The target is a DUF695 domain-containing protein from Nocardioides.

Target sequence: MTAKTPYAPVLRTQADVEAAWRHLINPLGWPEPRLWFMFIGRDGVPFPQLGQIEEMPAEIDAEGSENVATMMGQLVGDMGFDRVAFLLCRPGGGSPGASDRRNAAELYAACRAAPVPVEVIHLATDKDFWPMPMDMVSTEVA

Starting nanobody (VHH), numbered sequentially along the chain: QVQLVESGGGLVQVGGSLRLSCVVSGSTSSFGYIGWYRQAPGKRREMVADILFETLAIYAGSVKGRFTISRDNAKKTSYLQMNNVKPEDTGVYYCRLLGWDLYWGQGTQVTVSS

The two are predicted to dock like this:
């Protein structure tokens, strides 16, 4: 018997979301910036199909972030999802830098304005995954 | 540069059929999230159909069961098959690609006459 159980974890914590990204997104290595998104149902289980947005600029702006957040809000409403999780991907290594935090902050702001419920945003570099929680990416608090 | 070009619009009789095409060209490496919208004179642009996750189609309630969206990834083309058209389907039909920036085509006019 070779039947497999579908991947259907219950995502309750930031660590659960990070583990889901590690399971779903491999191997690492990004020729250019990219955005992945994952919808999470009211039961905490991720929708089995991921979405991605290619041709993401290295520095995202408010207009593009608003377009994405509007689409996410429509999908959450139309499909009955609970929330969306984003993975910002870029070449290189290291922990989140100023540019990574600025990009996450733009997405958080756009999702708040839409509104659309958003999970903790993560960064995927060529080497590893990093959480970028909202309070760590605020530019108004040093 | 990403460009979207719609074609296939025109005059169609009530109850008839029409097929719209949207060809995506430019530097994008993927076919992204592509959808069809329409705008009647004096009204807001509204969603008609979207393709999600490569294969999942979503439709506005007013067109469900009559319109079918599809895509050919090799040709970077989306199609909107419009069957059993009604006067309220009259408008300019736009394809839209979300590839971070929001891209729109120029639009193609559909006019439903009795």
């Amino acid at each position: 018997m070779t039947a497999k159980t579908p991947y259907a974890p219950v995502l309750r914590t930031q660590a659960d979301v990070e583990a889901a990204w590690r399971h779903l997104i491999n191997p690492l290595g990004w020729p250019e910036p990219r955005l992945w998104f994952m919808f999470i149902g009211r039961d905490g289980v991720p929708f089995p199909q991921l979405g991605q947005i290619e041709e993401m600029p290295a520095e995202i702006d408010a207009e593009g972030s608003e377009n994405v957040a509007t689409m996410m809000g429509q999908l959450v409403g139309d499909m009955g999802f609970d929330r969306v999780a984003f993975l910002l991907c870029r070449p290189g290594g290291g922990s989140p830098g100023a540019s990574d935090r600025r990009n996450a902050a733009e997405l958080y702001a756009a999702c708040r304005a839409a509104p659309v419920p958003v999970e903790v945003i993560h960064l995927a570099t060529d080497k590893d995954f990093w959480p970028m929680p909202m309070d760590m990416v605020s530019t108004e608090v040093a | 540069q990403v460009q979207l070009v719609e074609s296939g619009g025109g005059l169609v009789q009530v109850g008839g059929s029409l097929r719209l095409s949207c060809v995506v060209s430019g530097s994008t490496s993927s076919f992204g999230y592509i959808g069809w919208y329409r705008q009647a004179p004096g009204k807001r642009r509204e969603m008609v159909a979207d393709i999600l996750f490569e294969t999942l189609a979503i439709y506005a309630g007013s067109v469900k069961g009559r319109f079918t969206i599809s895509r050919d990834n090799a040709k970077k083309t989306s199609y909107l098959q419009m069957n059993n058209v009604k006067p309220e389907d009259t408008g300019v039909y736009y394809c839209r690609l979300l590839g971070w920036d929001l891209y729109w085509g120029q639009g193609t006019q559909v006019t439903v006459s009795s």

All structures and binding outcomes described here are computed predictions rather than measurements.

## Design 1: L52V/W100H

In the starting nanobody, the first parent, Leu52 of CDR2 rests against the target's Leu75. Trp100 of CDR3 lies across target residues Ile53, Met56, Pro57, Ile60, Gly64, Ser65 and Val68. With L52V/W100H, predicted binding is weaker. The design cannot be placed reliably on the target. Both mutations remove nonpolar surface, so either or both could be responsible.

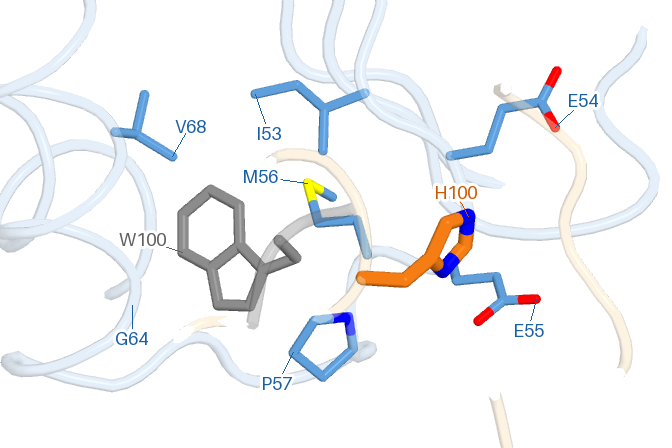
W100H, with the variant laid onto the parent's pose near target Ile53, Met56, Pro57 and Val68 (old side chain gray, new one orange, target residues blue). Each close-up shows one of several predicted models, with close polar atoms joined by dashes; the discussion ignores those that don't recur across predictions.

## Design 2: S29D/Y33R

Both mutations fall in CDR1. Ser29 hydrogen-bonds to the target's Glu54, while Tyr33 contacts target Phe37, Gln52 and Met71 and bonds to the Gln52 backbone. The design underperforms in silico, and its binding mode is uncertain. Aspartate might repel Glu54, and arginine may suit a largely nonpolar site poorly, but these effects cannot be separated.

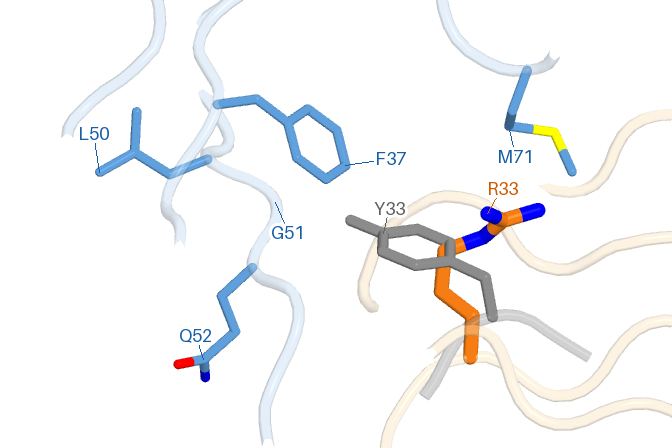
Y33R beside target Phe37, Gln52 and Met71.

## Design 3: Y33R/W100V

This pair replaces the binder's Tyr33, next to target Phe37 and Met71, and Trp100, which covers the patch from target Ile53 to Val68. Computed binding goes down, and no dependable pose emerges. Losing both large rings plausibly leaves too little surface against the target, although neither mutation is tested alone.

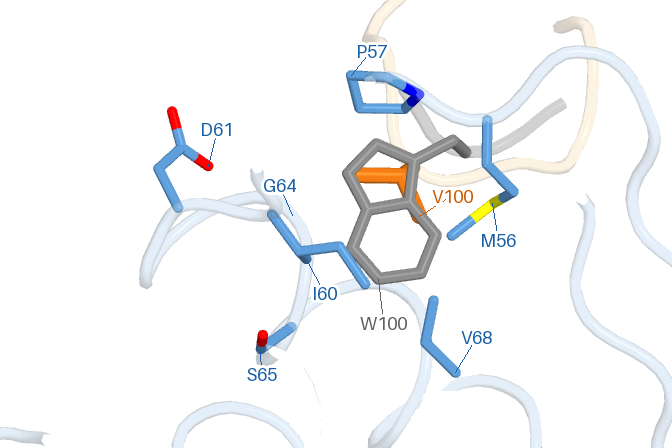
W100V among target Met56, Pro57, Ile60 and Val68.

## Design 4: F53L

The binder's Phe53, in CDR2, touches target Phe37, Phe39, Phe47, Gln49, Leu50 and Gly51. F53L is predicted to be tolerated. Leucine keeps only Phe47 and Gln49, but the binder's Leu52 now reaches target Phe37, and its Ile58 reaches Leu75. These neighboring contacts may make up for the missing ring. With no net gain, the parent is kept.

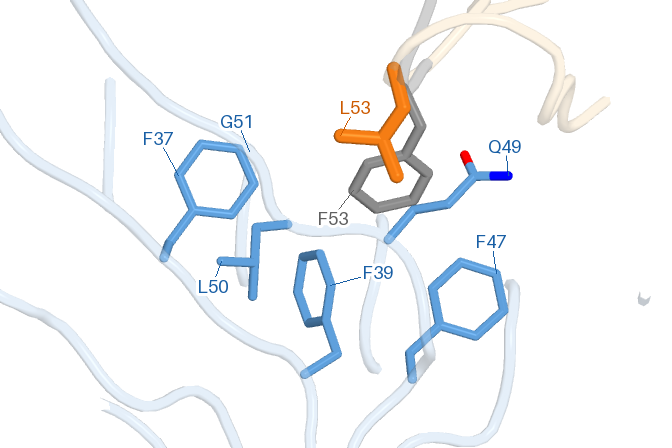
F53L near target Phe37, Phe39, Phe47 and Gln49.

## Design 5: F53Y

F53Y adds a hydroxyl to the same ring, which sits among the target's Phe37, Phe39 and Phe47. Predicted binding is about the same. The pose is too uncertain to show what the hydroxyl does, so contacts offer no explanation.

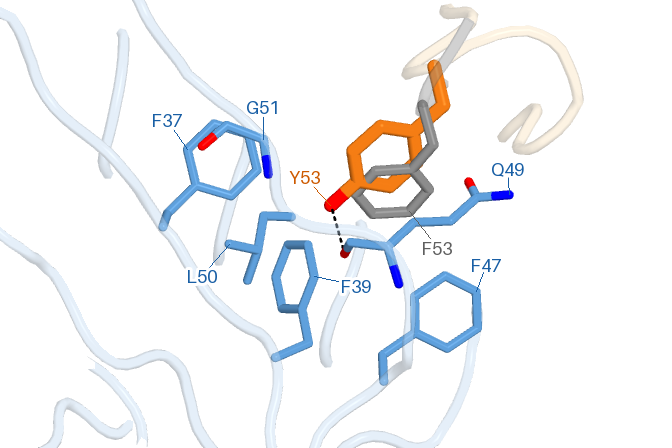
F53Y near target Phe37, Phe39, Phe47 and Gln49.

## Design 6: S30T

Ser30 of CDR1 lies against Glu54 in a target loop, and S30T gives it an extra methyl group. The design is level with the parent by the score. A neutral result is reasonable for so conservative a mutation, though no trustworthy pose is available to confirm why.

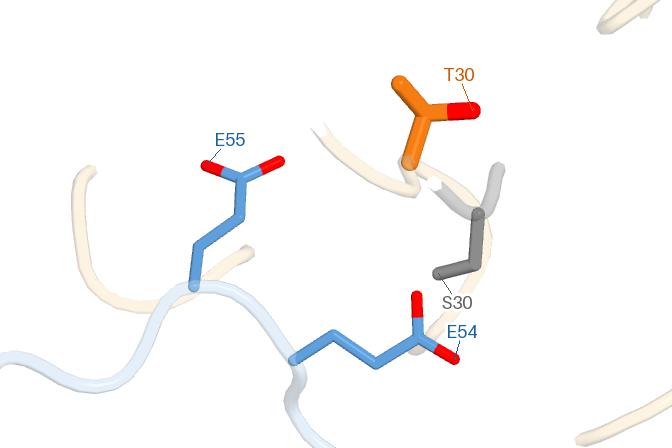
S30T beside target Glu54 and Glu55.

## Design 7: L98I

Leu98 of CDR3 contacts Met71 on a target helix. L98I moves the side chain's branch closer to the backbone. The design outperforms in silico by a large margin and becomes the parent.

Ile98 lies against target Asn67, a helical turn from Met71. The binder's Tyr33 gives up target Phe37 and the Gln52 backbone for a hydrogen bond to Gln74 and contact with Leu75. The binder's Leu52 gains target Phe37, while Phe53 loses Phe39. Because isoleucine and leucine are isomers, the benefit probably comes from shape, which may let the nanobody settle differently along the helix.

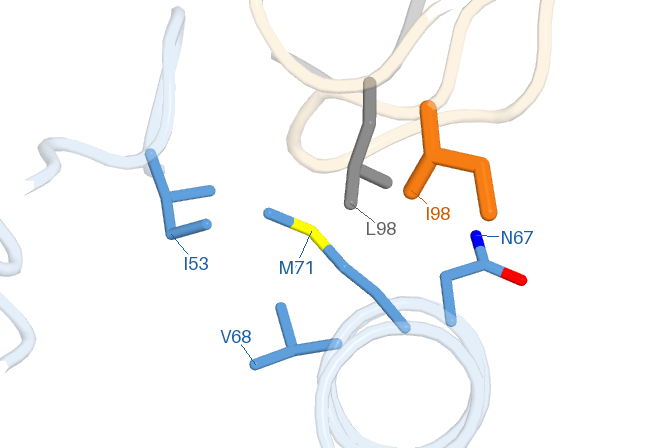
L98I near target Asn67, Val68 and Met71.

## Design 8: I58L

In the new parent, Ile58 of CDR2 sits against the target's helical Gln74, Leu75 and Asp78. I58L is predicted to be severely damaging. Leucine keeps Asp78 and touches Met79, but no longer meets Gln74 or Leu75. Isoleucine's branch near the backbone seems to fit this part of the helix in a way that an equally hydrophobic isomer does not.

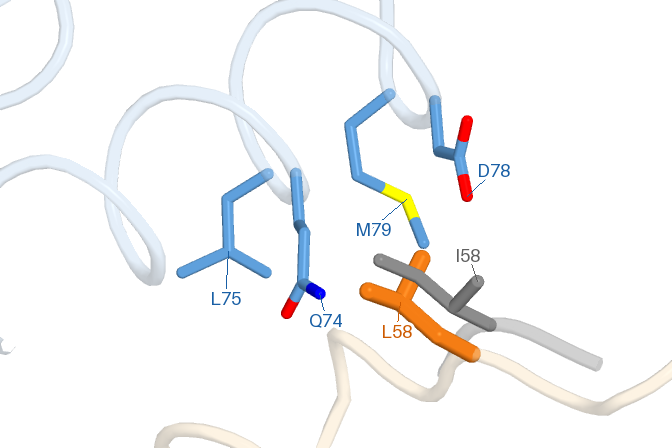
I58L against target Gln74, Leu75, Asp78 and Met79.

## Design 9: I58R/L102E

Here charges replace the binder's Ile58, beside target Gln74, Leu75 and Asp78, and CDR3's Leu102, which contacts target Asn67. The design is inferior by the score.

Arg58 forms a salt bridge with Asp78 and touches Met79, while Glu102 only grazes Asn67. Some contacts appear elsewhere, including binder Arg96 with target Met71, but Tyr33 loses its bond to Gln74 and Leu52 leaves target Phe37 and Leu75. Like leucine, arginine at 58 abandons Gln74 and Leu75. The salt bridge may not repay that loss, though Glu102 could also contribute.

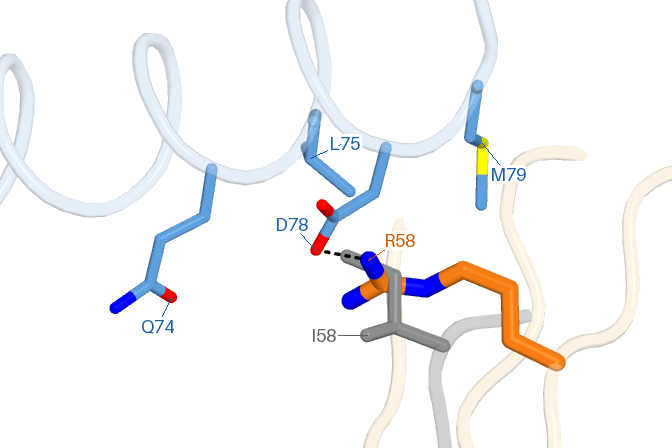
I58R beside target Gln74, Leu75, Asp78 and Met79.

## Design 10: F53L/D101F

The parent's Phe53 contacts target Phe47, Gln49, Leu50 and Gly51, whereas Asp101 of CDR3 only brushes target Asn67. With both replaced, computed binding goes down sharply. Leu53 retains Gln49 and Leu50, and Phe101 hardly reaches target Glu55. The new ring may be left exposed. F53L was tolerated earlier, but in a different parent, so it could share the blame.

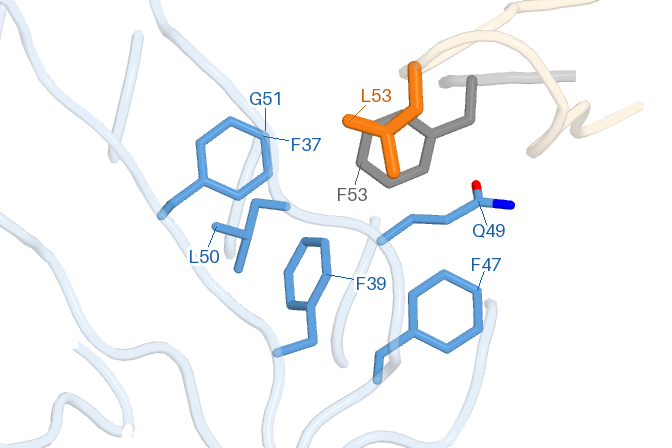
F53L near target Phe47, Gln49, Leu50 and Gly51.

## Design 11: F53S

F53S puts a small polar side chain in place of the binder's ring that lies against target Phe47 and Gln49 through Gly51. Predicted binding is much weaker, and the complex has no well-defined arrangement. This parent may depend on nonpolar bulk at position 53 to hold its pose.

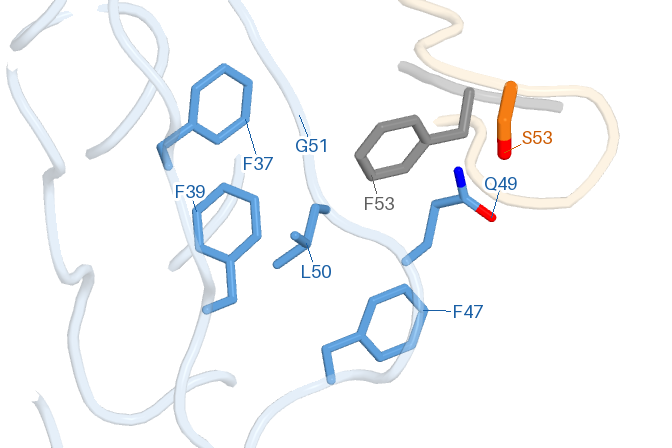
F53S near target Phe47, Gln49, Leu50 and Gly51.

## Design 12: T28I/Y33K

In CDR1, Thr28 hydrogen-bonds to target Glu54, and Tyr33 contacts target Met71 and Leu75 while bonding to Gln74. The double mutant underperforms badly in silico.

Ile28 rests on target Glu55, to which the binder's Ser27 now bonds. Lys33 preserves the Met71 contact and the Gln74 bond but loses Leu75. The binder's Leu56 also leaves Leu75, and Ile98 leaves Asn67. A flexible lysine probably covers the helix less well than a ring, though losing the Thr28 hydroxyl may matter too.

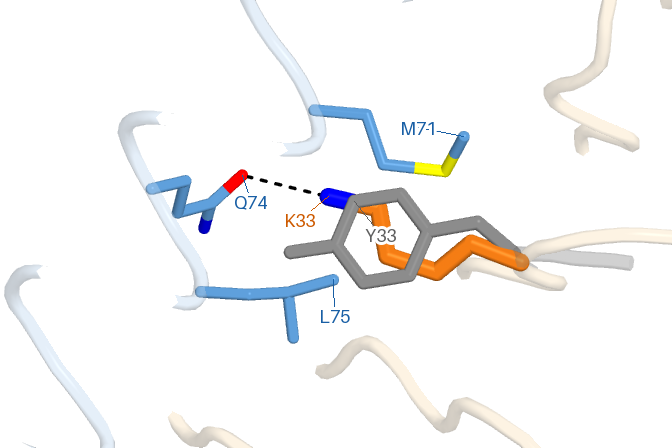
Y33K against target Met71, Gln74 and Leu75.

## Design 13: W100Y/D101R

The parent's Trp100 spans target Ile53, Met56, Pro57, Ile60, Gly64, Ser65 and Val68. It also hydrogen-bonds to Asp61 and, through its backbone, to Asn67, which the binder's Asp101 scarcely touches. W100Y/D101R is predicted to be highly advantageous, and this design becomes the parent, with L98I retained.

Tyr100 covers less of the target, keeping Met56, Pro57, Ile60 and Gly64, but it preserves the hydrogen bonds and adds one to the Asp61 backbone. Arg101 remains marginal to the interface. The binder's framework Tyr37 and CDR3 Arg96 now bond to target Gln74, and Ile98 gains Thr70. Tyrosine may anchor the loop more precisely, and the charge reversal may suit an acidic target surface. Neither mutation can be credited alone.

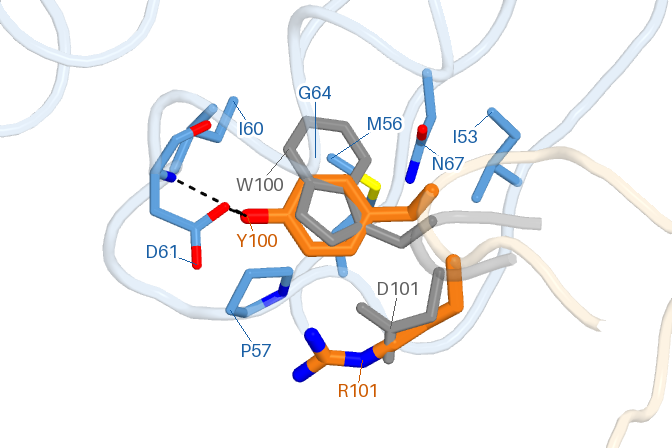
W100Y/D101R near target Met56, Pro57, Ile60, Asp61 and Asn67.

## Design 14: F53S

F53S is now made in the triple mutant, where the binder's Phe53 still contacts target Phe47, Gln49, Leu50 and Gly51. Computed binding is essentially unchanged, and the parent stays.

Ser53 hydrogen-bonds to Gln49 and the binder's Ile58 gains Met79, although Tyr33 loses its Gln74 bond and Leu52 loses Phe39 and Leu75. The contrast with Design 11 suggests that the remodelled CDR3 holds the pose well enough to make the ring dispensable.

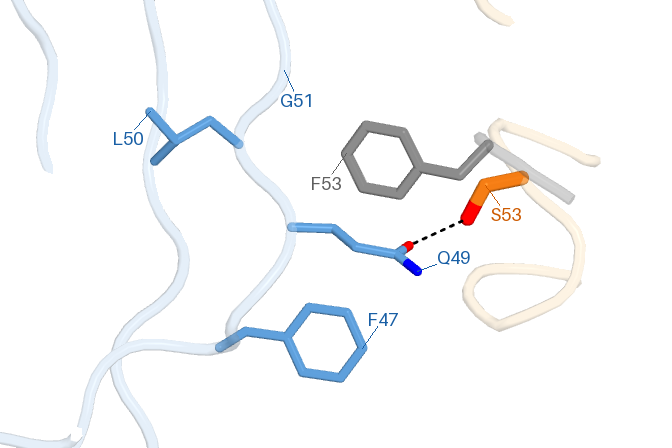
F53S beside target Phe47, Gln49, Leu50 and Gly51.

## Design 15: F53L/R96Y

This design pairs F53L, at the site beside target Phe47 and Gln49, with replacement of the binder's Arg96, which bonds to target Gln74. It is far inferior by the score.

Leu53 touches only Gln49, and Tyr96 makes no consistent contact. The binder's Tyr37 also loses Gln74, Leu52 loses Met71, and Ile98 loses Thr70. Since this parent tolerates even serine at 53, disruption of the bonds around Gln74 is the likelier cause, although R96Y is not tested alone.

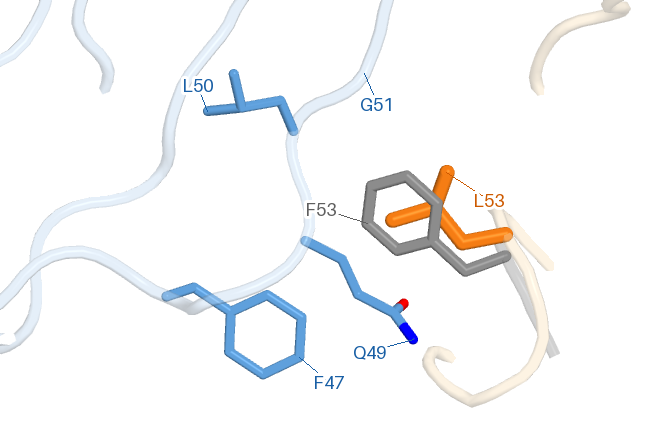
F53L near target Phe47, Gln49, Leu50 and Gly51.

## Design 16: L102Y

In this parent, the binder's Leu102 makes only glancing contact with target Asn67. L102Y is predicted to be damaging. Tyrosine does rest against Asn67, and Ile98 gains target Met71. However, the binder's Tyr37 loses its Gln74 bond, Leu52 loses Met71, and Leu56 loses Leu75. Added bulk at the edge may shift the nanobody away from more valuable central contacts.

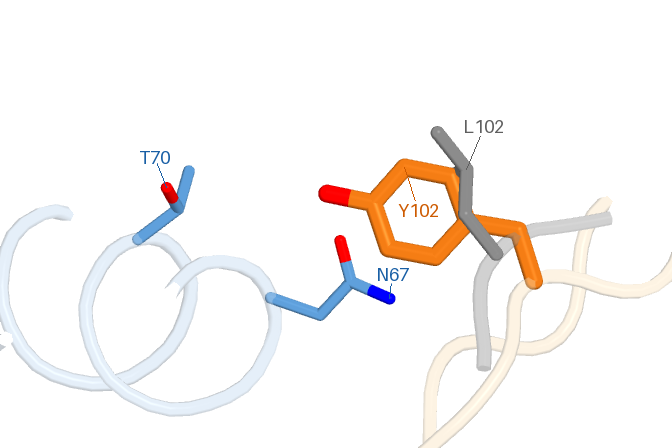
L102Y beside target Asn67 and Thr70.

## Design 17: L56V

The binder's Leu56, in CDR2, nestles in a hydrophobic cluster formed by target Phe39, Phe47, Leu75, Met79 and Phe81. L56V shortens it by one carbon, and predicted binding is far weaker.

Valine reaches only Met79. The binder's Tyr33, Leu52 and Phe53 pick up target Phe37, Met79 and Phe39, respectively, but Tyr33 loses Leu75, and both it and Tyr37 lose their Gln74 bonds. Valine appears too short to fill the cluster, and the resulting adjustment may unseat the polar contacts.

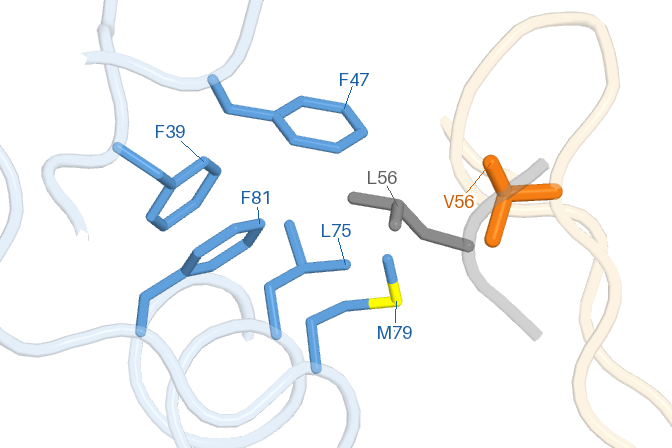
L56V among target Phe39, Phe47, Leu75, Met79 and Phe81.

## What the predictions favor

The best design overall is Design 13, carrying L98I/W100Y/D101R. Its predicted binding is far stronger than the starting nanobody's, and its interface is modelled with confidence.

Final sequence: QVQLVESGGGLVQVGGSLRLSCVVSGSTSSFGYIGWYRQAPGKRREMVADILFETLAIYAGSVKGRFTISRDNAKKTSYLQMNNVKPEDTGVYYCRLIGYRLYWGQGTQVTVSS

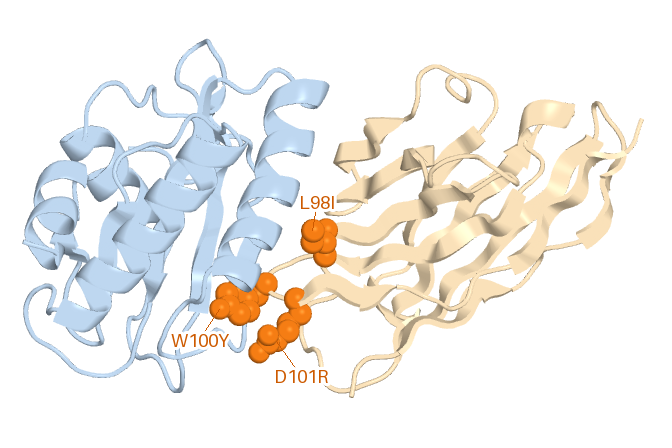
The final complex, with the target pale blue, the binder pale orange and the side chains that differ from the start as orange spheres.

Against the target's hydrophobic face, the predictions favor closely fitting aliphatic side chains. The binder needs leucine's reach at 56 for the cluster around Phe39, Phe47 and Phe81, with Leu52 alongside covering target Phe37, Phe39, Met71 and Leu75. Along the helical surface, isoleucine is preferred to leucine at both 58 and 98.

The polar center is the target's Gln74, which bonds to the binder's Tyr33, Tyr37 and Arg96. At the target loop around Pro57 and Asp61, the favored combination is Arg101 with Tyr100, whose ring offers both nonpolar surface and hydrogen bonding. At the margins, binder Ser29 bonds to target Glu54, and Thr55 to Gln49. Position 53 can accept other side chains, depending on the rest of the binder.

The predictions argue against shortening Leu56, altering the shape of Ile58 or placing tyrosine at 102. On the less direct evidence of paired mutations, they also disfavor a charged residue at 33, histidine or valine at 100, and loss of Arg96. A new contact, even a salt bridge, is not expected to help if it comes at the cost of the fit around the target's Gln74 and Leu75.